Designing a minibinder for a bacterial nucleotidyltransferase domain

A tryptophan sits in a loop of our target, a bacterial nucleotidyltransferase domain-containing protein. The same site includes a helix whose hydrophobic side chains are bordered by charged ones. None of these binders has been made or tested, so all structures and outcomes are predictions.

Target sequence: MYSGVRFREHGNDKGNPLMAQRNENVIKIVRQFLDEIQKSYKIELAFLYGSYAKGASNEWSDIDIAIVSPDFSDDLLKERLILTKLAIPIDDRIEPKPFNKESFNPNDPLVYEITQNGLPLI

Starting binder: MNNEELFKVLKEEQEDLPGIISLYKLQWKLVDMLIEVEKDKKSPEYHFLKGKIEYLNSILNPLQSERRGVRKQIVEVQERMEEEKRAQQ

Structure prediction before any mutation:
Amino acid sequence: MYSGVRFREHGNDKGNPLMAQRNENVIKIVRQFLDEIQKSYKIELAFLYGSYAKGASNEWSDIDIAIVSPDFSDDLLKERLILTKLAIPIDDRIEPKPFNKESFNPNDPLVYEITQNGLPLI
Amino acid sequence: MNNEELFKVLKEEQEDLPGIISLYKLQWKLVDMLIEVEKDKKSPEYHFLKGKIEYLNSILNPLQSERRGVRKQIVEVQERMEEEKRAQQ
């Protein structure tokens, strides 16, 4: 929205008021989603990861959320689809990634990345 | 094509969201049915439902990726239209 900033590819995006408001809106969206999940699942851990956690996001970036629950079965596609059903009415950029105790394994490079660089939400 | 015309085309493509939601609703019904039979993972019903769910997932994943791309283009075109209006003052 600031015309001077918009045609500089390497401008100061981190201080941009539009980026700050976008991040606040994403956090509200994520809290709403987690509140909905908690109606049916015990959430032990949750992280925002990917582009939003790295500060490399734009308005159309996926909102990657890792959710760790003992209530998720090993059929993680099924569990992801159940979570997606809850996510789409809230915001269709939400990409939920369910984990259970066995799959939230620090030997998994993605789990290592989430725990080291993700934003804890619970 | 100018930016106003491109915006119209992209908004028409975005209107495919209800069709994507209909495919998700079908997939969610199949998941509900899977839950009813998943105690017997050797049954033909279980395998049939898993196959249909995985097939729909293979259709839906690229459709969601395409729709996210259209959403990105809409925002980019809107920004250019706003810049053009300011440049004409």

The binder's helix 2 lays Trp28 and Val31 against the target's Leu81, Ile82, Lys85 and Ile88, while helix 3 reaches the target's tryptophan, Trp60. All changes are to the binder, and each variant is built on and compared with the best design so far.

1. What does Glu38Lys/Arg67His/Glu79Leu do? Result: it underperforms badly in silico. Originally, the binder's loop residue Glu38 pairs with target Lys78, and Arg67 in helix 3 with target Asp92. The variant cannot be placed reliably, perhaps because it gives up both salt bridges.

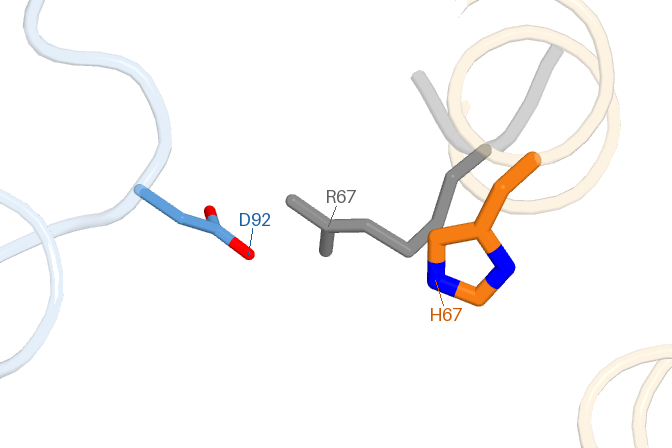
Arg67His overlaid on the earlier pose near target Asp92, with the old side chain gray, the new orange and the target residue blue. Each close-up shows one of several predicted models, with close polar atoms joined by dashes; the text follows the consensus of the predictions, so the two can differ.

2. How does Gln14Tyr/Lys50Arg fare? Result: the pair is predicted to be helpful and is kept. In helix 1, Tyr14 hydrogen-bonds to target Asp92, where glutamine had no lasting contact. In helix 3, Arg50 retains the salt bridge to target Asp75 and also rests against Leu77. Either gain could be responsible.

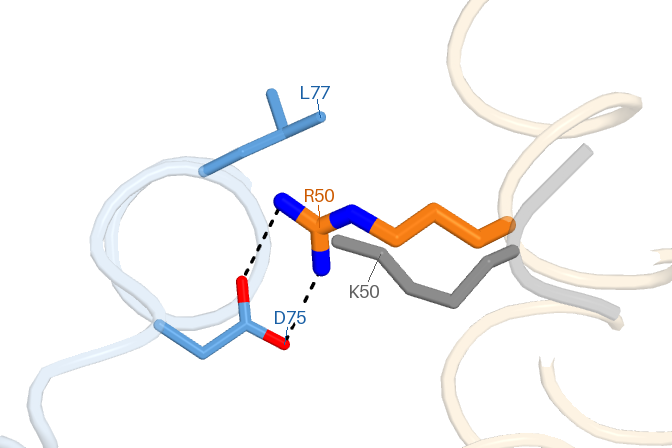
Lys50Arg with target Asp75 and Leu77.

3. What about Tyr24Phe/Val31Asp/Glu38Trp? Result: it is predicted to be very harmful. No dependable binding arrangement emerges. Aspartate puts a charge where Val31 met the target's hydrophobic Leu81 and Ile82, and tryptophan cannot replace Glu38's salt bridge. Both seem costlier than removing the hydroxyl from Tyr24, beside target Ile88.

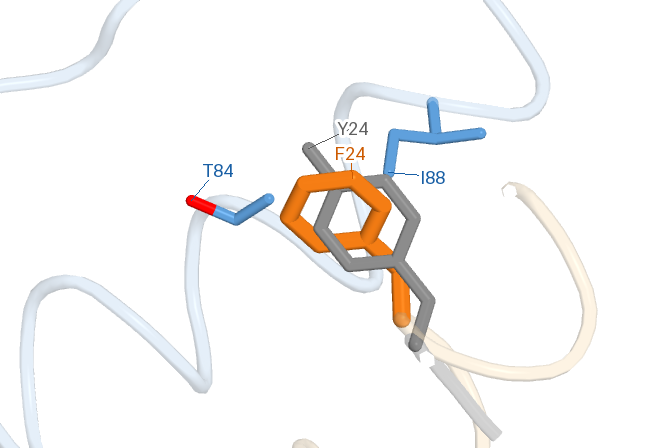
Tyr24Phe overlaid on the earlier pose, with target Thr84 and Ile88.

4. Where does Trp28Phe/Asn57Glu/Glu79Phe lead? Result: it outperforms in silico, and all three changes stay. Phe28 keeps contact with target Lys85 and Ile88 and adds Thr84. In helix 3, Asn57 was by now only grazing the target, whereas Glu57 forms a salt bridge with its Arg80 and leans on its Leu77. Phe79 has no consistent partner.

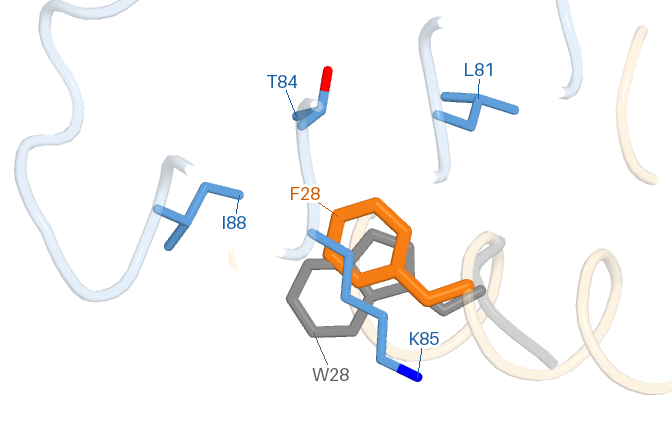
Trp28Phe with target Leu81, Thr84, Lys85 and Ile88.

5. What follows from Ile35Glu/Glu57Asp/Phe79Val? Result: the variant underperforms in silico. In helix 2, Ile35's hydrophobic contact with target Ile82 fades with glutamate. The shorter Asp57 still pairs with target Arg80 but loses Leu77, so poorer packing is a plausible cause.

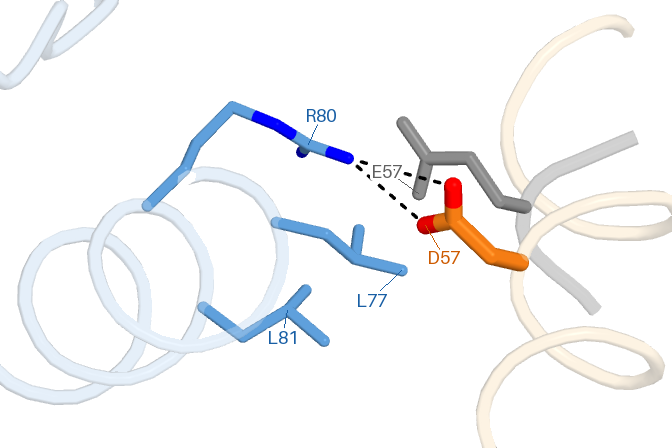
Glu57Asp with target Leu77, Arg80 and Leu81.

6. How does Glu13Lys/Tyr24Met compare? Result: it outperforms in silico and becomes the best design so far. Position 13 makes no lasting contact either way, and Met24 only brushes target Thr84 and Ile88, where tyrosine had nestled. Further away, the binder's Gln78 and Val75 backbone engage target Asn58, and Phe79 meets target Ser57. These contacts may explain the gain, though their link to the changes is unclear.

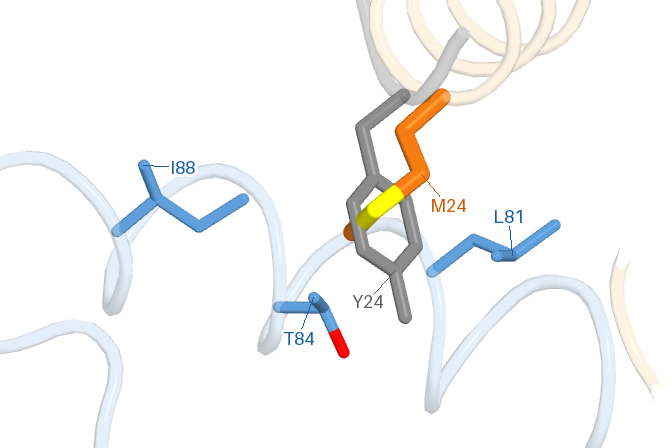
Tyr24Met with target Leu81, Thr84 and Ile88.

7. What happens with Lys11Arg/Leu34Val/Glu38Leu? Result: the changes are predicted to be highly harmful. Previously Lys11 lay against target Trp60, while Leu34 and Glu38 held target Lys78. The variant has no trustworthy pose, possibly because shortening Leu34 and removing Glu38's charge undermines that hold.

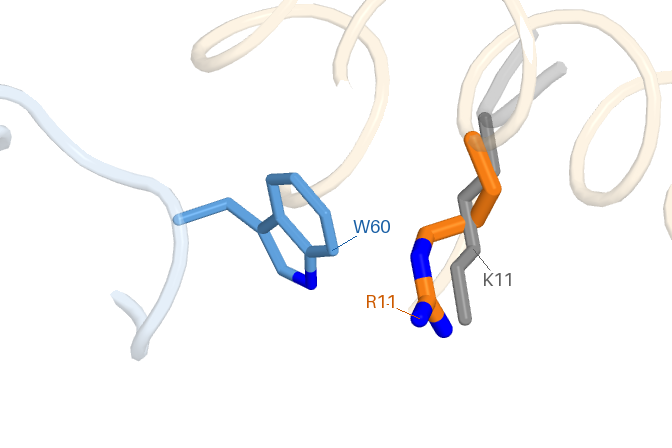
Lys11Arg overlaid on the earlier pose, with target Trp60.

8. And Met33Gln/Lys39Asp? Result: the pair is predicted to be harmless but brings no clear gain, so it is not kept. Neither position, in helix 2 and the following loop, engages the target before or after, which probably explains the tolerance.

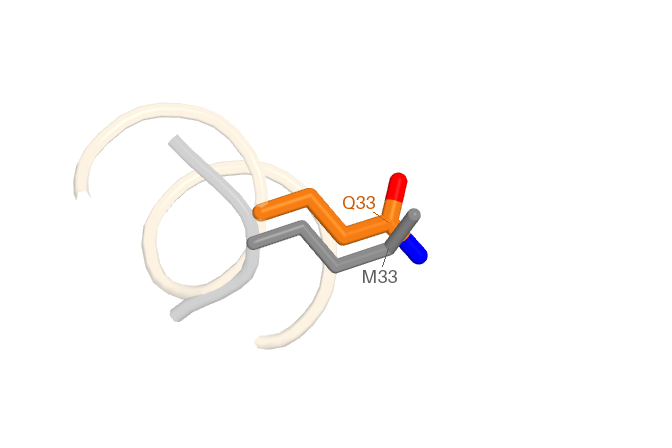
Met33Gln, with no target residue near enough to show.

9. What is the effect of Asp32Asn/Ile74Leu? Result: it underperforms severely in silico. Neutral Asn32, in helix 2, loses the salt bridge to target Lys85. The binder adopts a different pose, carrying position 74 from target Trp60 over to Leu81. Either the lost charge or the altered branching could prompt the move.

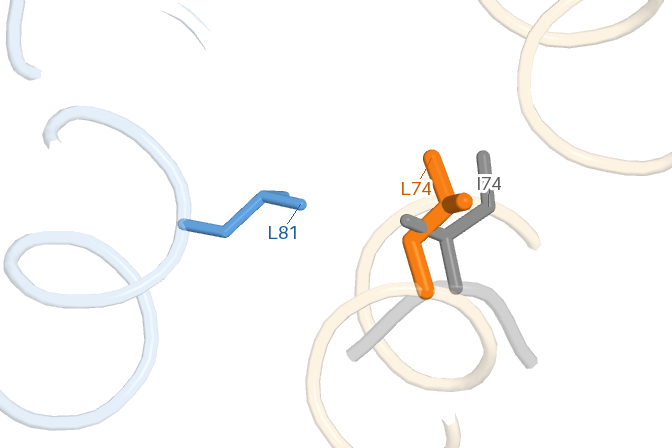
Ile74Leu with target Leu81, the old binder overlaid on the new pose.

10. How does Ile35Val/Gly51Ser/Gln78Leu turn out? Result: this set is predicted to be helpful and is carried forward. In helix 3, Leu78 gives up glutamine's hydrogen bonds to target Asn58 and Glu59, but stays against Asn58 and reaches Trp60. Covering that aromatic ring may outweigh Val35's looser contact with target Ile82. Ser51 finds no regular partner.

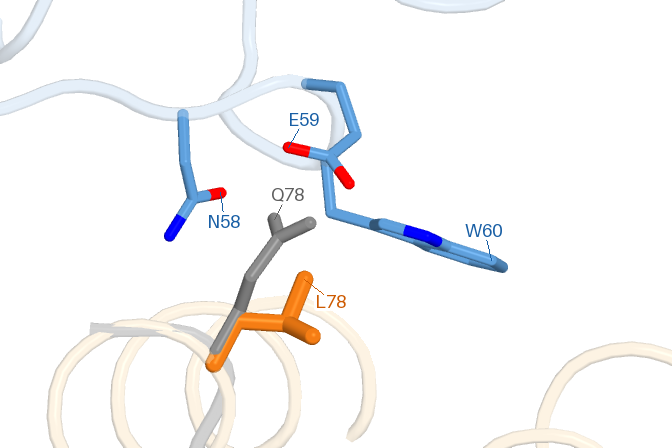
Gln78Leu with target Asn58, Glu59 and Trp60.

11. What comes of Glu38Ile/Val75Met/Arg86Gly? Result: in silico, it underperforms by a wide margin. The binder's placement becomes uncertain. Isoleucine cannot form a salt bridge with target Lys78, and methionine may crowd the spot where Val75 met target Trp60. Arg86 had no steady contact, though glycine could weaken its helix.

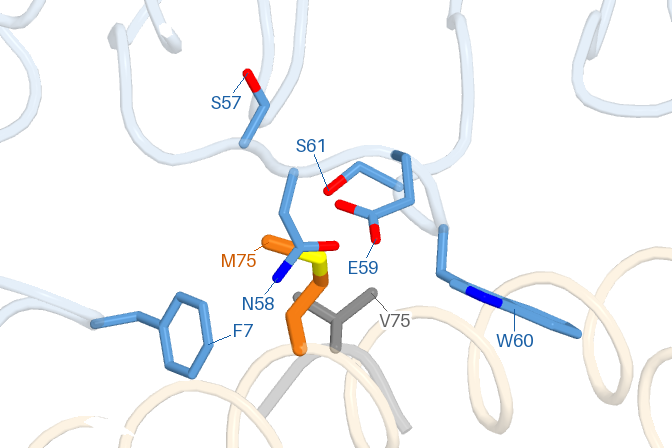
Val75Met overlaid on the earlier pose, with target residues including Asn58 and Trp60.

12. What does Gln27Phe/Asp32Asn/Leu34Tyr bring? Result: it is predicted to be strongly harmful. No convincing complex forms. Gln27 and Leu34 had rested on target Leu81 and Lys78, respectively, where aromatic rings may be too bulky, and helix 2 again loses the charge facing target Lys85.

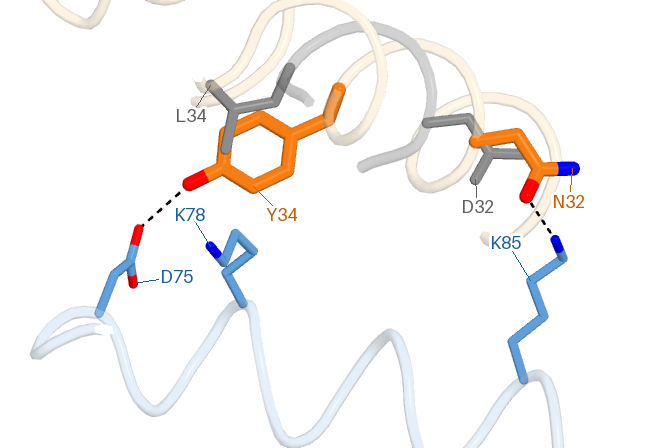
Leu34Tyr and Asp32Asn with target Asp75, Lys78 and Lys85.

13. How about Asp32Asn/Arg50Ile? Result: this variant greatly underperforms in silico. The salt bridges to target Lys85 and Asp75 both vanish, the pose shifts, and the binder's Leu34 leaves target Lys78. These charge pairs may help keep the helices aligned on the target.

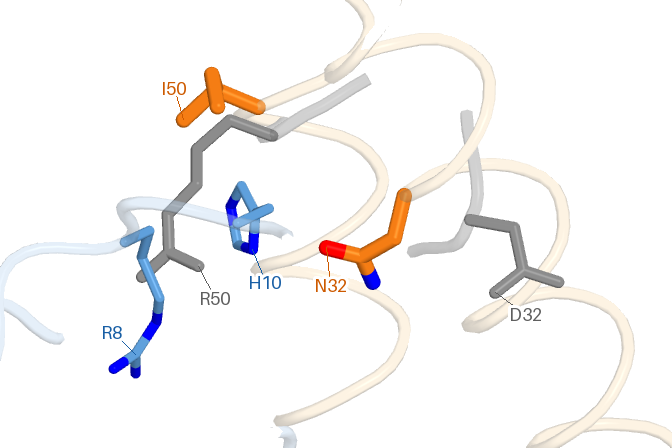
Arg50Ile and Asp32Asn with target Arg8 and His10, the old binder overlaid on the new pose.

14. What happens with Leu78Ser/Glu83Leu? Result: the pair is predicted to be harmful. Small, polar Ser78 only skims target Asn58 and Trp60, and the binder's Tyr14 and Phe28 lose touch with target Trp60 and Leu81, respectively. Position 83 has no lasting contact either way, making serine the likelier cause.

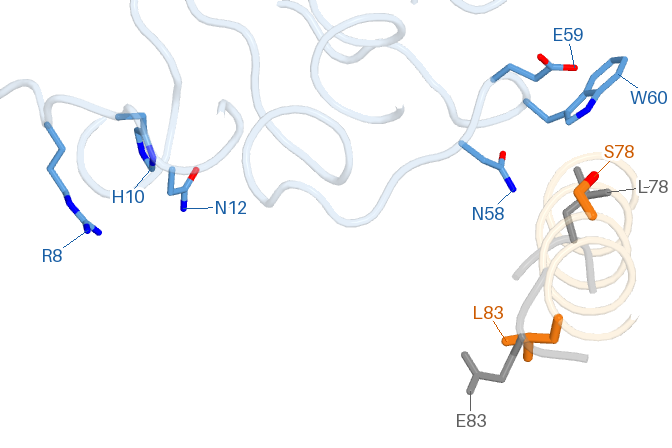
Leu78Ser and Glu83Leu with target residues including Asn58, Glu59 and Trp60.

15. Where does Glu54Trp/Glu82Tyr lead? Result: it underperforms heavily in silico. Trp54 settles against target Leu77, but further along helix 3, Tyr82 forfeits the salt bridge to target Arg22. The binder's Val75 also loses its backbone hydrogen bond to target Asn58. The added packing apparently cannot compensate.

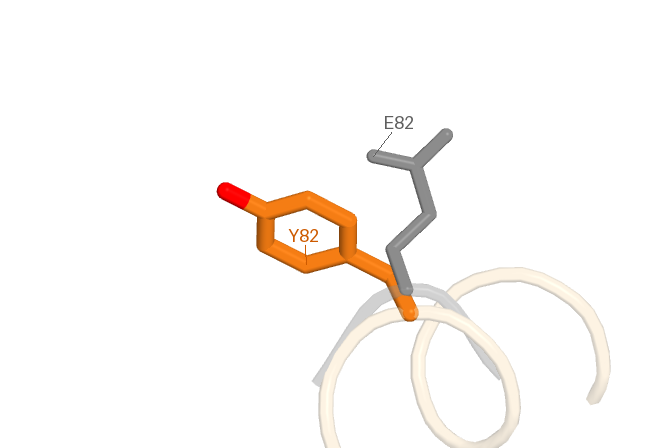
Glu82Tyr, the old binder overlaid on the new pose, with no target residue near enough to show.

16. How does Lys11Val/Glu38Asp/Val75His fare? Result: the combination is predicted to be very harmful. Asp38 preserves the salt bridge to target Lys78, and His75 hydrogen-bonds to target Asn58. However, positions 11 and 75 both leave target Trp60, which suggests that uncovering the ring is costly.

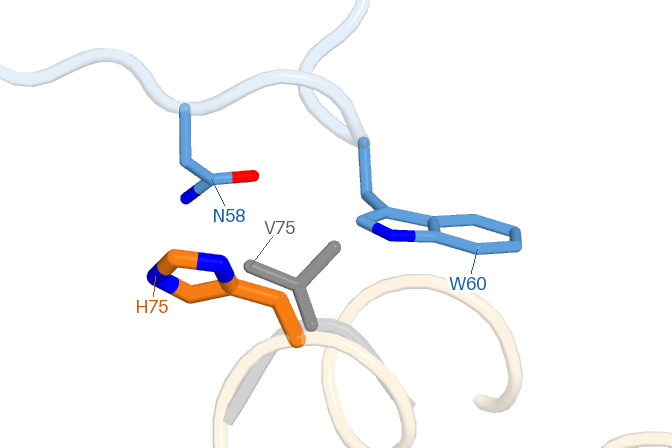
Val75His with target Asn58 and Trp60, the old binder overlaid on the new pose.

17. What does Tyr14Lys/Arg50Lys/Phe79Asp do? Result: it underperforms in silico. Lys14 still lies against target Trp60, and Lys50 still pairs with target Asp75. Phe79 had covered target Ser57 and Asn58, whereas aspartate scarcely reaches Asn58. That is the clearest loss, although the lysines may contribute.

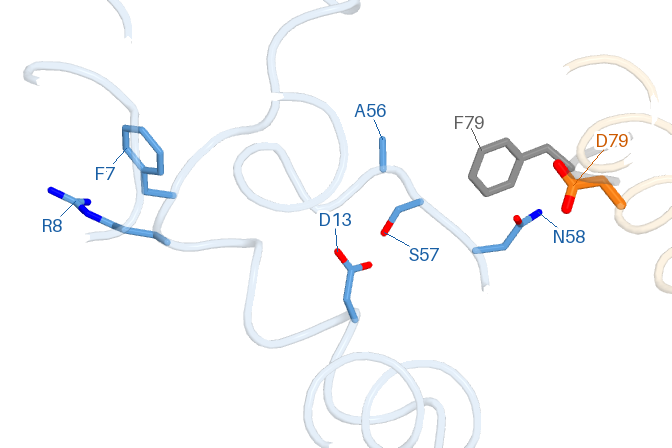
Phe79Asp with target residues including Ala56, Ser57 and Asn58.

The best design overall is variant 10, which far outperforms the starting binder in silico. It carries Glu13Lys, Gln14Tyr, Tyr24Met, Trp28Phe, Ile35Val, Lys50Arg, Gly51Ser, Asn57Glu, Gln78Leu and Glu79Phe.

Final binder: MNNEELFKVLKEKYEDLPGIISLMKLQFKLVDMLVEVEKDKKSPEYHFLRSKIEYLESILNPLQSERRGVRKQIVEVLFRMEEEKRAQQ

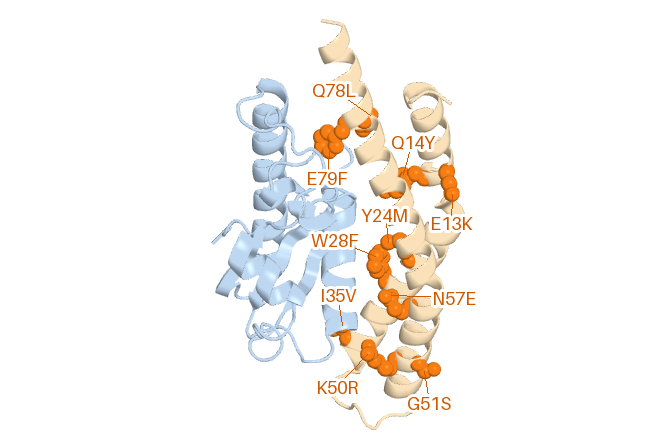
The final complex, with the target pale blue, the binder pale orange and side chains that differ from the start as orange spheres.

The predictions favor a binder that covers two patches. Target Trp60 is surrounded by the binder's Lys11, Tyr14, Arg71, Ile74, Val75 and Leu78, which offer aromatic surface, aliphatic groups or the carbon stems of long charged side chains, while Phe79 covers the neighboring stretch of loop. Along the target's helix, the binder's Gln27, aromatic Phe28 and small hydrophobic Val31 cover the patch around Leu81.

Around these patches, the predictions favor complementary charges: acids at binder positions 32, 38, 57 and 82 facing target Lys85, Lys78, Arg80 and Arg22, respectively, and arginine at 50 facing target Asp75. They disfavor removing those charges, putting acids at hydrophobic positions 31, 35 or 79, enlarging Val75, or shrinking Leu78 to serine. Since every variant combines changes, each preference is an inference, best supported at positions 32 and 38, where every variant lacking the acid is predicted to do far worse.